# Fitting a helical minibinder to a DUF5667 protein

The target is a DUF5667 domain-containing protein from Candidatus Kuenenbacteria, possibly just one domain of it. The binder is a 90-residue minibinder.

Target sequence: MNNQNQQPLTKDELTYALKEERGELVKLIKQEISLPIGEKIDKMAGQIESIQTHQLKQDTRMDKMEERFIKKSTEDKNEILNSNDKLMAELKKKNEEEAAHSLSHIQIKNNLLNHEHRLQALEPQPV

Starting binder: MLEEALRGARRVRAYAEELFENGRASPEDILEIIRMFLRAQDEALEEIAKTADKEEFAKLRKELRKEFAKEIIGVLREGIEKRRERRRRR

In silico complex, binder last:
């Protein structure tokens, strides 16, 4: 679907927006509260940013691991399919050779019977 | 939707009002309320981002900032007033 005005935010864009809005809310809060509490608010905001940064890194690692897994799985599938194709080709070749070998044996047998018959026709009759 | 995104802020305000009615407005209580608001804002933006495109997200983001500011300023001023009332009663 091609919609220029309906593009979702990327994970990076969302993380940046969260950081900006958190900063603005912290500024508003610090205007309402005495100085000693402000240092604790800054620490809390930093802890949230650290967690969100770590989550983004883990999401990126998971995406890359999924990509590698799909690539490897596809490669393994293709190797199995190729090996199966080779096995099926060898089985077909063996079946064709077996049929040809059986026909050759029939021809040899028929030739031997023919020779025996011709030799019998040349033998003298007893009396 | 903006109403669903504001649900968290309203829950935090309701929790804060309950604390104040029970006589709790220590600095630690106020810090916990602030932590809850920061988390509620993150969750609201994340929820909007699930369905909104970039243009709609920017529009809703501005509206959320205004509404969260109203909620948290109201709660903080009430908490400070309750602390001042308690300190006058000796």
């Amino acid at each position: 679907m091609n919609n220029q005005n309906q593009q979702p935010l990327t994970k990076d864009e969302l993380t940046y927006a969260l950081k900006e809005e958190r900063g603005e809310l912290v500024k508003l809060i610090k205007q309402e509260i005495s100085l000693p509490i402000g240092e604790k608010i800054d620490k809390m905001a930093g802890q949230i940013e650290s967690i969100q940064t770590h989550q983004l890194k883990q999401d990126t690692r998971m995406d890359k691991m999924e990509e590698r897994f799909i690539k490897k799985s596809t490669e393994d599938k293709n190797e199995i399919l190729n090996s199966n194709d080779k096995l099926m080709a060898e089985l077909k070749k063996k079946n064709e050779e077996e049929a040809a070998h059986s026909l050759s044996h029939i021809q040899i047998k028929n030739n031997l019977l023919n020779h025996e018959h011709r030799l019998q026709a040349l033998e003298p009759q007893p009396v | 939707m903006l109403e669903e995104a504001l649900r968290g802020a309203r829950r935090v305000r309701a929790y804060a009002e309950e604390l104040f009615e029970n006589g709790r407005a220590s600095p630690e209580d106020i810090l916990e309320i602030i932590r809850m608001f920061l988390r509620a804002q993150d969750e609201a933006l994340e929820e909007i981002a699930k369905t909104a495109d970039k243009e709609e997200f920017a529009k809703l983001r501005k509206e959320l900032r205004k509404e969260f500011a109203k909620e948290i300023i109201g709660v903080l001023r009430e908490g400070i007033e309750k602390r001042r009332e308690r300190r006058r009663r000796r």

All structures and binding changes here are computed, and none is measured in the lab.

The target offers a long hydrophobic strip running from Leu14 and Leu18 through Leu25 and Ile29 to Ile41, Met44 and Ile48. Glu13, Glu20, Glu21 and Glu32 border it, and a loop from Gln6 to Leu9 lies at one end. The binder covers this site with its second and third helices. Each mutant is made from the best binder so far, called the template.

## 1. Arg61 to Leu, Leu76 to Trp

Owing to Arg61 to Leu and Leu76 to Trp, the complex is predicted to weaken. In helix 3 of the template, Arg61 forms salt bridges with target Glu20 and Glu21, while Leu76 rests on target Ile29. Leucine cannot pair with acids and tryptophan may be too bulky, but the mutant has no reliable bound structure to confirm either idea.

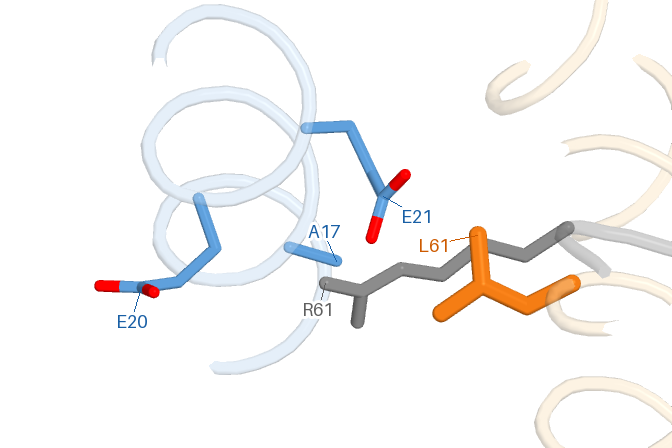
Arg61 to Leu beside target Ala17, Glu20 and Glu21, with the old side chain gray, the new one orange and target residues blue. Dashes in these pictures mark polar contacts in a single prediction; the discussion ignores those that don't recur across predictions.

## 2. Leu38 to His, Glu46 to Ser, Asp53 to Glu

Set Leu38 to His, Glu46 to Ser and Asp53 to Glu against the template, and the predicted advantage goes to the template. There, Leu38 touches target Leu25 and Ile48, Glu46 touches Leu18, and Asp53 meets the target loop. The mutant's placement is uncertain, though a polar histidine on a greasy patch is a plausible liability.

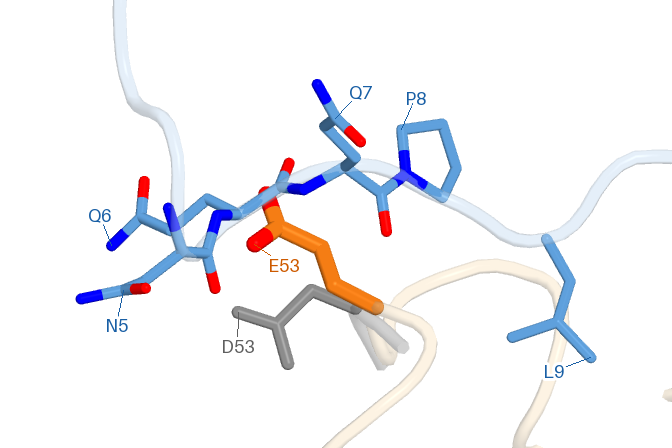
Asp53 to Glu, overlaid on the template's pose, beside target Asn5 to Leu9.

## 3. Asp42 to Ala, Arg77 to Lys

With Asp42 to Ala and Arg77 to Lys, binding is predicted to be better. In helix 2, Asp42 has a salt bridge to target Arg22 and a hydrogen bond to Gln52, and alanine gives up both. Lys77 keeps arginine's bridge to target Glu32, while binder Ile30 and Ile73 gain contacts with target Leu35 and Ile29, respectively. Perhaps the smaller residue lets the helices settle more snugly. Both mutations enter the template.

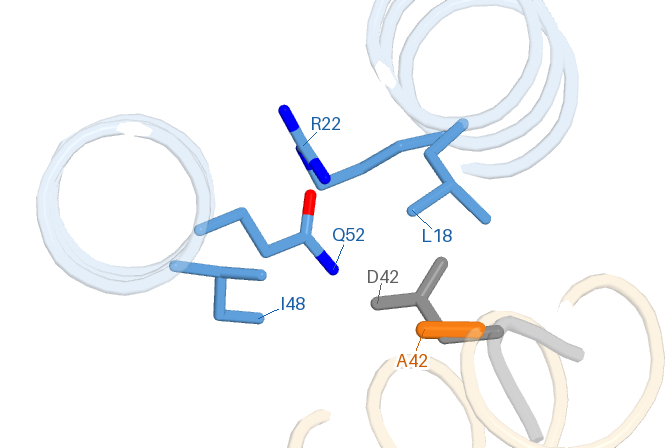
Asp42 to Ala near target Leu18, Arg22, Ile48 and Gln52.

## 4. Leu38 to Asp, Arg65 to Gln

What Leu38 to Asp and Arg65 to Gln produce is much weaker predicted binding. Position 38 leaves target Leu25, Val26 and Ile48 for a salt bridge with Arg22, and position 65 trades its bridge to target Glu21 for a hydrogen bond. The new charge pair apparently cannot repay these losses.

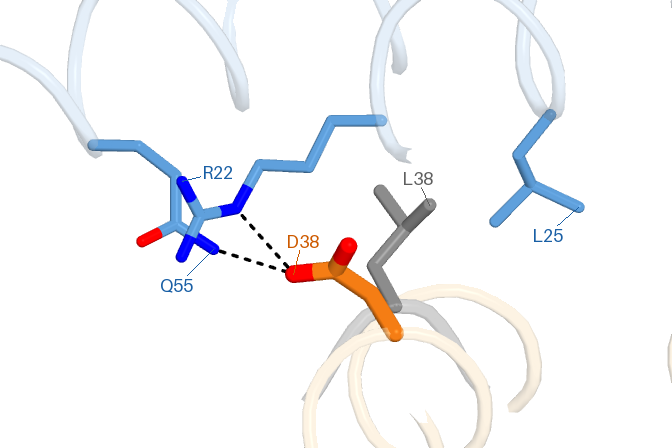
Leu38 to Asp near target Arg22, Leu25 and Gln55, with the template overlaid on the new pose.

## 5. Arg35 to Ala, Asp53 to Pro

The pair Arg35 to Ala and Asp53 to Pro roughly matches the template in predicted binding. Ala35 still touches target Met44, suggesting that the long arginine is dispensable. In the binder's loop, proline keeps target Gln6 but loses Gln7. The template stays as it is.

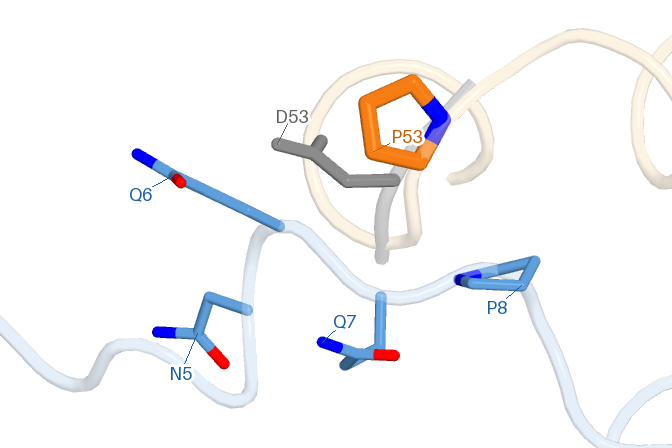
Asp53 to Pro beside target Asn5, Gln6, Gln7 and Pro8.

## 6. Lys54 to Gln, Ile73 to Arg

Incorporating Lys54 to Gln and Ile73 to Arg is expected to reduce affinity sharply. Template Lys54 lies along the target loop, bonds backbone to backbone with Gln7 and pairs with Glu13. Ile73 covers target Leu28, Ile29 and Glu32. No dependable complex emerges, but removing a charge pair and putting charge on a hydrophobic patch could both hurt.

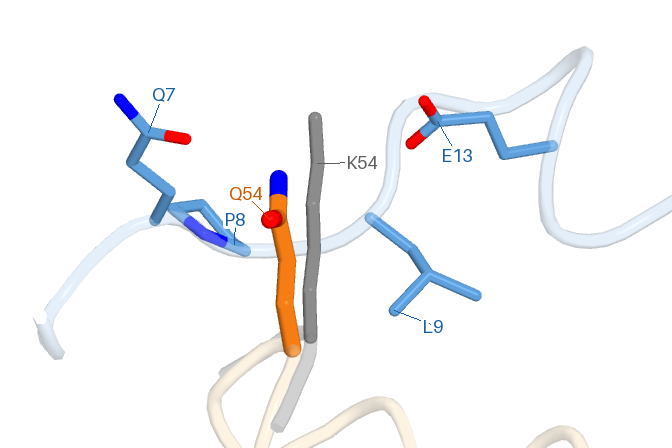
Lys54 to Gln, overlaid on the template's pose, near target Gln7, Pro8, Leu9 and Glu13.

## 7. Leu38 to Arg, Glu46 to Arg, Arg61 to Leu

Owing to Leu38 to Arg, Glu46 to Arg and Arg61 to Leu, the modelled complex weakens greatly. Its geometry is unresolved, so the effect of Arg46 near target Leu18 is unknown. The other two mutations repeat suspect moves: losing the leucine on the hydrophobic strip, and losing the partner of target Glu20 and Glu21.

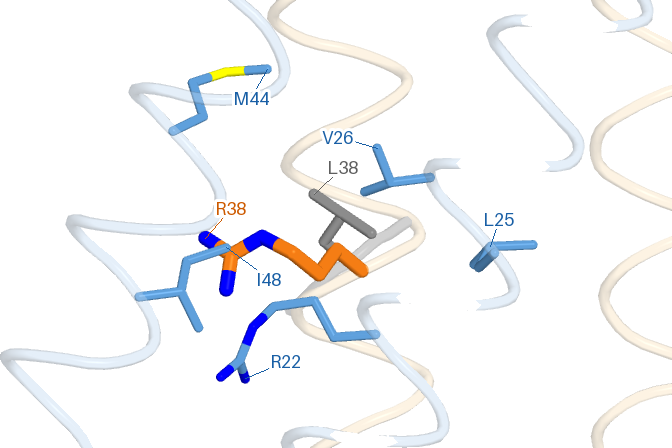
Leu38 to Arg, overlaid on the template's pose, among target Arg22, Leu25, Val26, Met44 and Ile48.

## 8. Arg35 to Ala, Glu46 to Ile, Thr51 to Asn

Comparing Arg35 to Ala, Glu46 to Ile and Thr51 to Asn with the template gives the mutant the predicted advantage. Glu46 touches only target Leu18, whereas isoleucine also reaches Leu14, a natural match for two leucines. Asn51 hydrogen bonds to the target's Arg61 where threonine has no stable partner, and Ala35 keeps target Met44. Binder Lys50 also gains a salt bridge to target Asp59. The credit cannot be divided, and all three mutations carry forward.

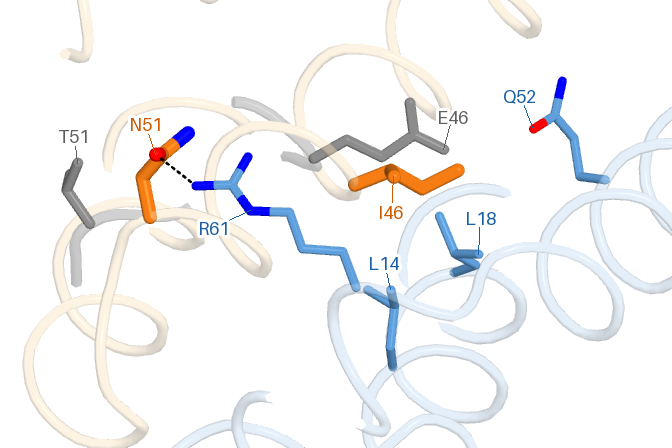
Glu46 to Ile and Thr51 to Asn with target Leu14, Leu18, Gln52 and Arg61.

## 9. Ala42 to Ser, Asp53 to Ser

If Ala42 to Ser and Asp53 to Ser are made, binding is expected to be comparable. Ser42 turns a simple contact with target Gln52 into hydrogen bonds with Gln52 and Arg22, and Ser53 stays on target Gln6. The new bonds may merely replace bonds to water. Neither mutation is kept.

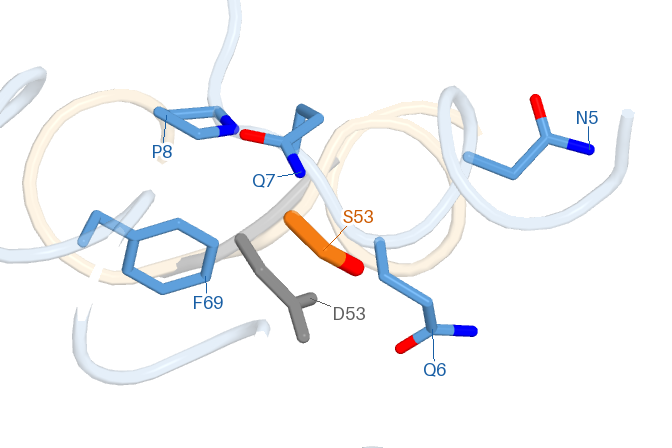
Asp53 to Ser near target Asn5 to Pro8 and Phe69.

## 10. Arg39 to Leu, Ala69 to Ser, Ile73 to Val

Arg39 to Leu, Ala69 to Ser and Ile73 to Val produce far weaker predicted binding. In the template, Arg39 touches target Ile48, Ala69 grazes Leu25 and Leu28, and Ile73 spans Leu28, Ile29, Glu32 and Ile33. A smaller, more polar helix 3 face may cover these poorly, though the mutant cannot be placed reliably.

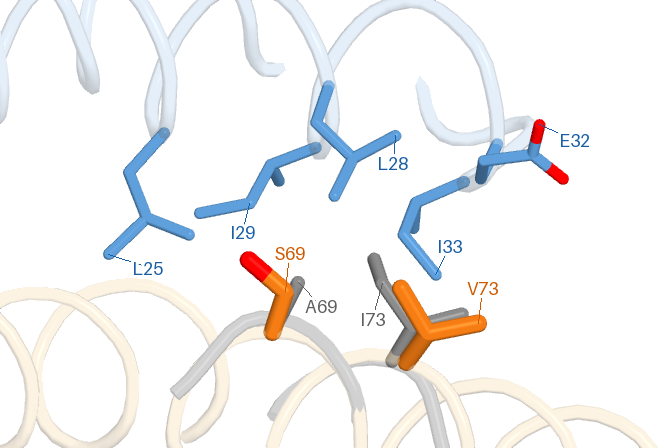
Ile73 to Val and Ala69 to Ser, overlaid on the template's pose, facing target Leu25, Leu28, Ile29, Glu32 and Ile33.

## 11. Ile34 to Met, Phe57 to Asn

The pair Ile34 to Met and Phe57 to Asn is predicted to underperform the template badly. Ile34 nestles among target Ile29, Ile41 and Met44, and Phe57 covers target Leu9, Leu14 and Ala17. With no trustworthy mutant structure, we can only infer that asparagine cannot replace the ring, or that methionine fits less well than branched isoleucine.

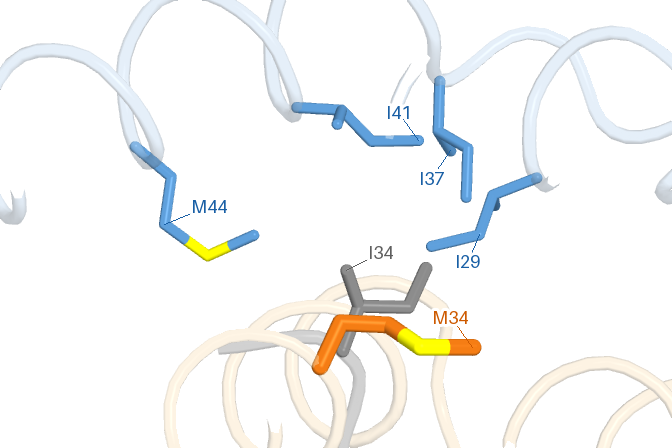
Ile34 to Met, overlaid on the template's pose, among target Ile29, Ile37, Ile41 and Met44.

## 12. Arg39 to Leu, Lys77 to Glu

Incorporating Arg39 to Leu and Lys77 to Glu reduces predicted affinity. Leu39 preserves the contact with target Ile48, but Glu77 replaces the salt bridge to target Glu32 with two neighboring negative charges. That repulsion is the likelier cause.

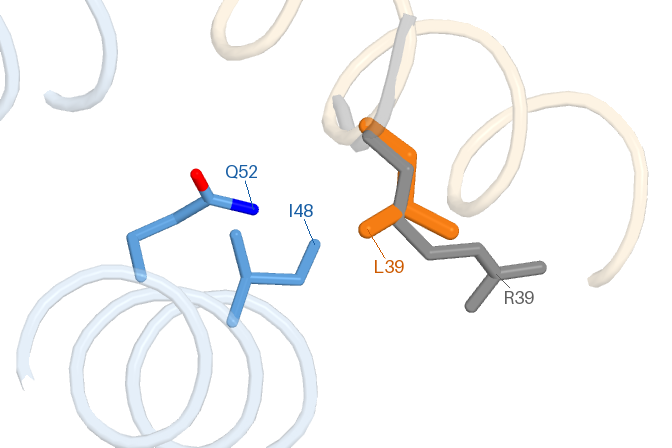
Arg39 to Leu beside target Ile48 and Gln52.

## 13. Ile30 to Leu, Lys54 to Glu

Owing to Ile30 to Leu and Lys54 to Glu, the complex is expected to weaken severely. No clear pose emerges. Reshaping the residue that touches target Leu35 may matter, but reversing the charge that pairs with target Glu13 looks more damaging.

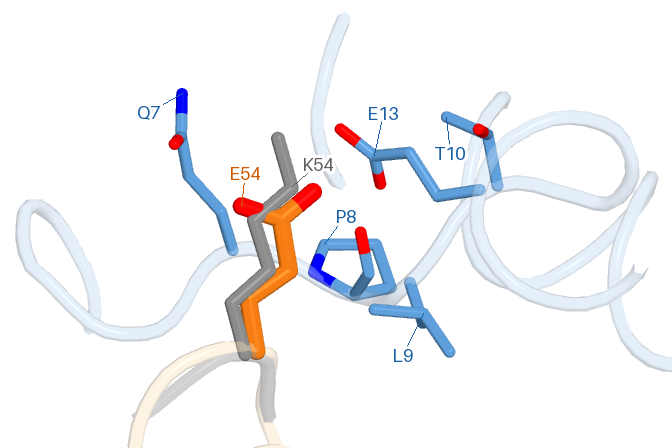
Lys54 to Glu, overlaid on the template's pose, near target Gln7 to Thr10 and Glu13.

## 14. Arg65 to Tyr, Ile72 to Leu

Weigh Arg65 to Tyr and Ile72 to Leu against the template, and the prediction strongly favors the template. Tyrosine lies on target Glu24 and Leu25 and bonds to the Glu24 backbone, but forfeits the salt bridge to Glu21. Leu72 keeps target Ile29 and adds Leu25. Binder Lys77 also loses its bridge to target Glu32, so the new contacts may come at the expense of better ones.

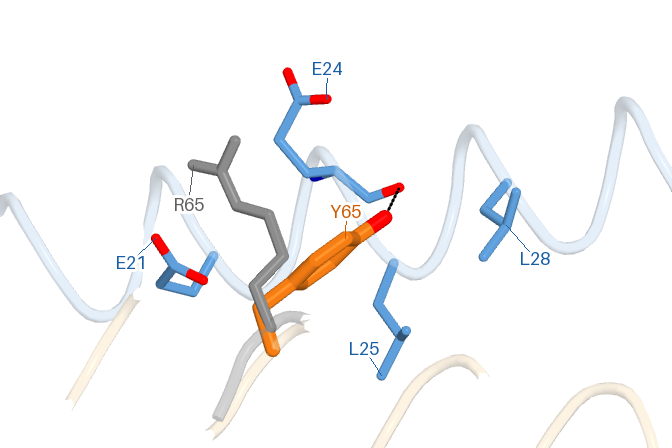
Arg65 to Tyr with target Glu21, Glu24, Leu25 and Leu28.

## 15. Ala49 to Val, Ile72 to Leu

With Ala49 to Val and Ile72 to Leu, binding is predicted to be far poorer. Position 49 keeps target Leu14 and exchanges Met62 for Leu9, while Leu72 again adds target Leu25. These contacts do not explain the drop. Leu72 appears in two large losses, but never alone.

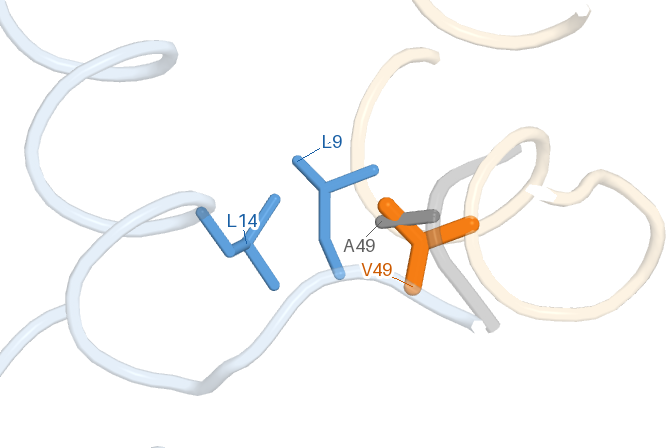
Ala49 to Val near target Leu9 and Leu14, with the template overlaid on the new pose.

## 16. Pro27 to Asp, Arg39 to Leu

What Pro27 to Asp and Arg39 to Leu produce is tighter predicted binding. Asp27 sits against target Ile37, which proline only brushes, and Leu39 gives target Ile48 a fully nonpolar neighbor. Either could help, and the result suggests that the losses in mutants 10 and 12 come from the mutations accompanying Leu39. Both changes join the template.

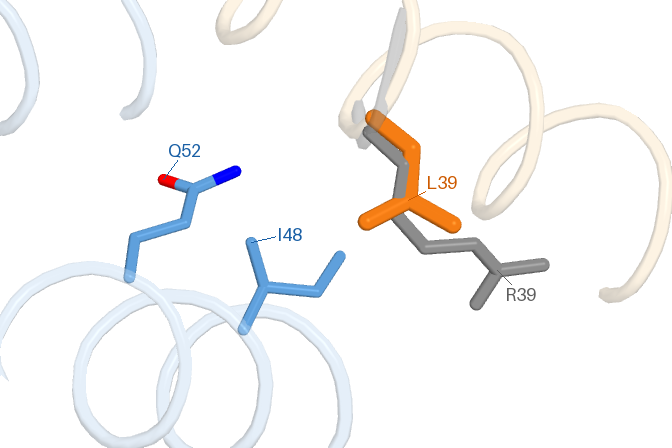
Arg39 to Leu facing target Ile48 and Gln52.

## 17. Ile30 to Phe, Arg65 to His

The pair Ile30 to Phe and Arg65 to His about equals the template in predicted binding. Phe30 stays on target Leu35, and His65 swaps the salt bridge with target Glu21 for a hydrogen bond, so that bridge seems not to be essential. Neither mutation is adopted.

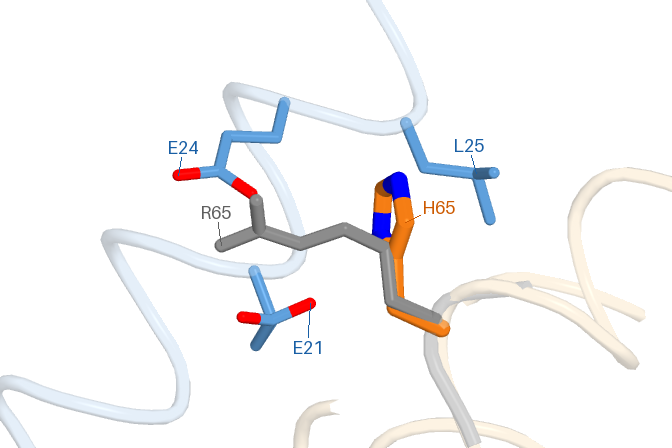
Arg65 to His near target Glu21, Glu24 and Leu25, with the template overlaid on the new pose.

## The resulting design

The best design is mutant 16, predicted to bind far better than the start, with a confidently modelled interface. It carries Pro27 to Asp, Arg35 to Ala, Arg39 to Leu, Asp42 to Ala, Glu46 to Ile, Thr51 to Asn and Arg77 to Lys.

Final binder: MLEEALRGARRVRAYAEELFENGRASDEDILEIIAMFLLAQAEALIEIAKNADKEEFAKLRKELRKEFAKEIIGVLKEGIEKRRERRRRR

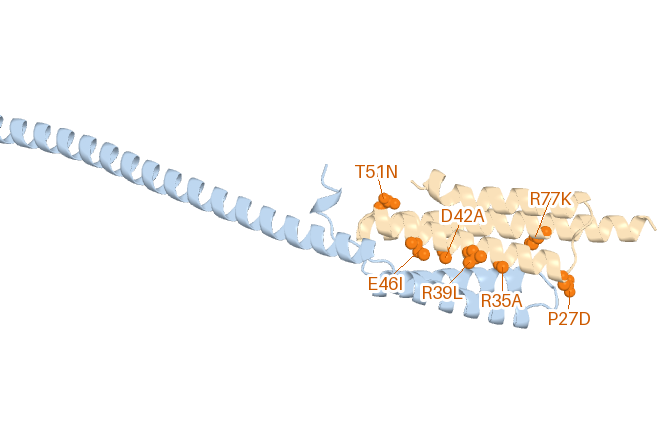
The final complex, with the target pale blue, the binder pale orange and side chains that differ from the start as orange spheres.

## What this target wants

The predictions favor a continuous nonpolar face along the target's hydrophobic strip, built on binder Ile34, Leu38, Phe57, Ile72 and Ile73. Every improved mutant replaces at least one charged helix 2 residue with a nonpolar one: alanine at 35 and 42, leucine at 39 and isoleucine at 46.

Along the acidic border, they favor positive side chains: binder Lys54 for target Glu13, binder Arg61 for Glu20 and Glu21, and lysine or arginine at 77 for Glu32. Loop position 53 appears tolerant, accepting proline or serine.

Because mutations come in groups, the warnings are inferences. The predictions discourage polar or charged residues at 38, 57 and 73, acids at 54 and 77, and even modest reshaping of the isoleucines at 34, 72 and 73. They also suggest that a new polar bond is a poor trade for established hydrophobic packing.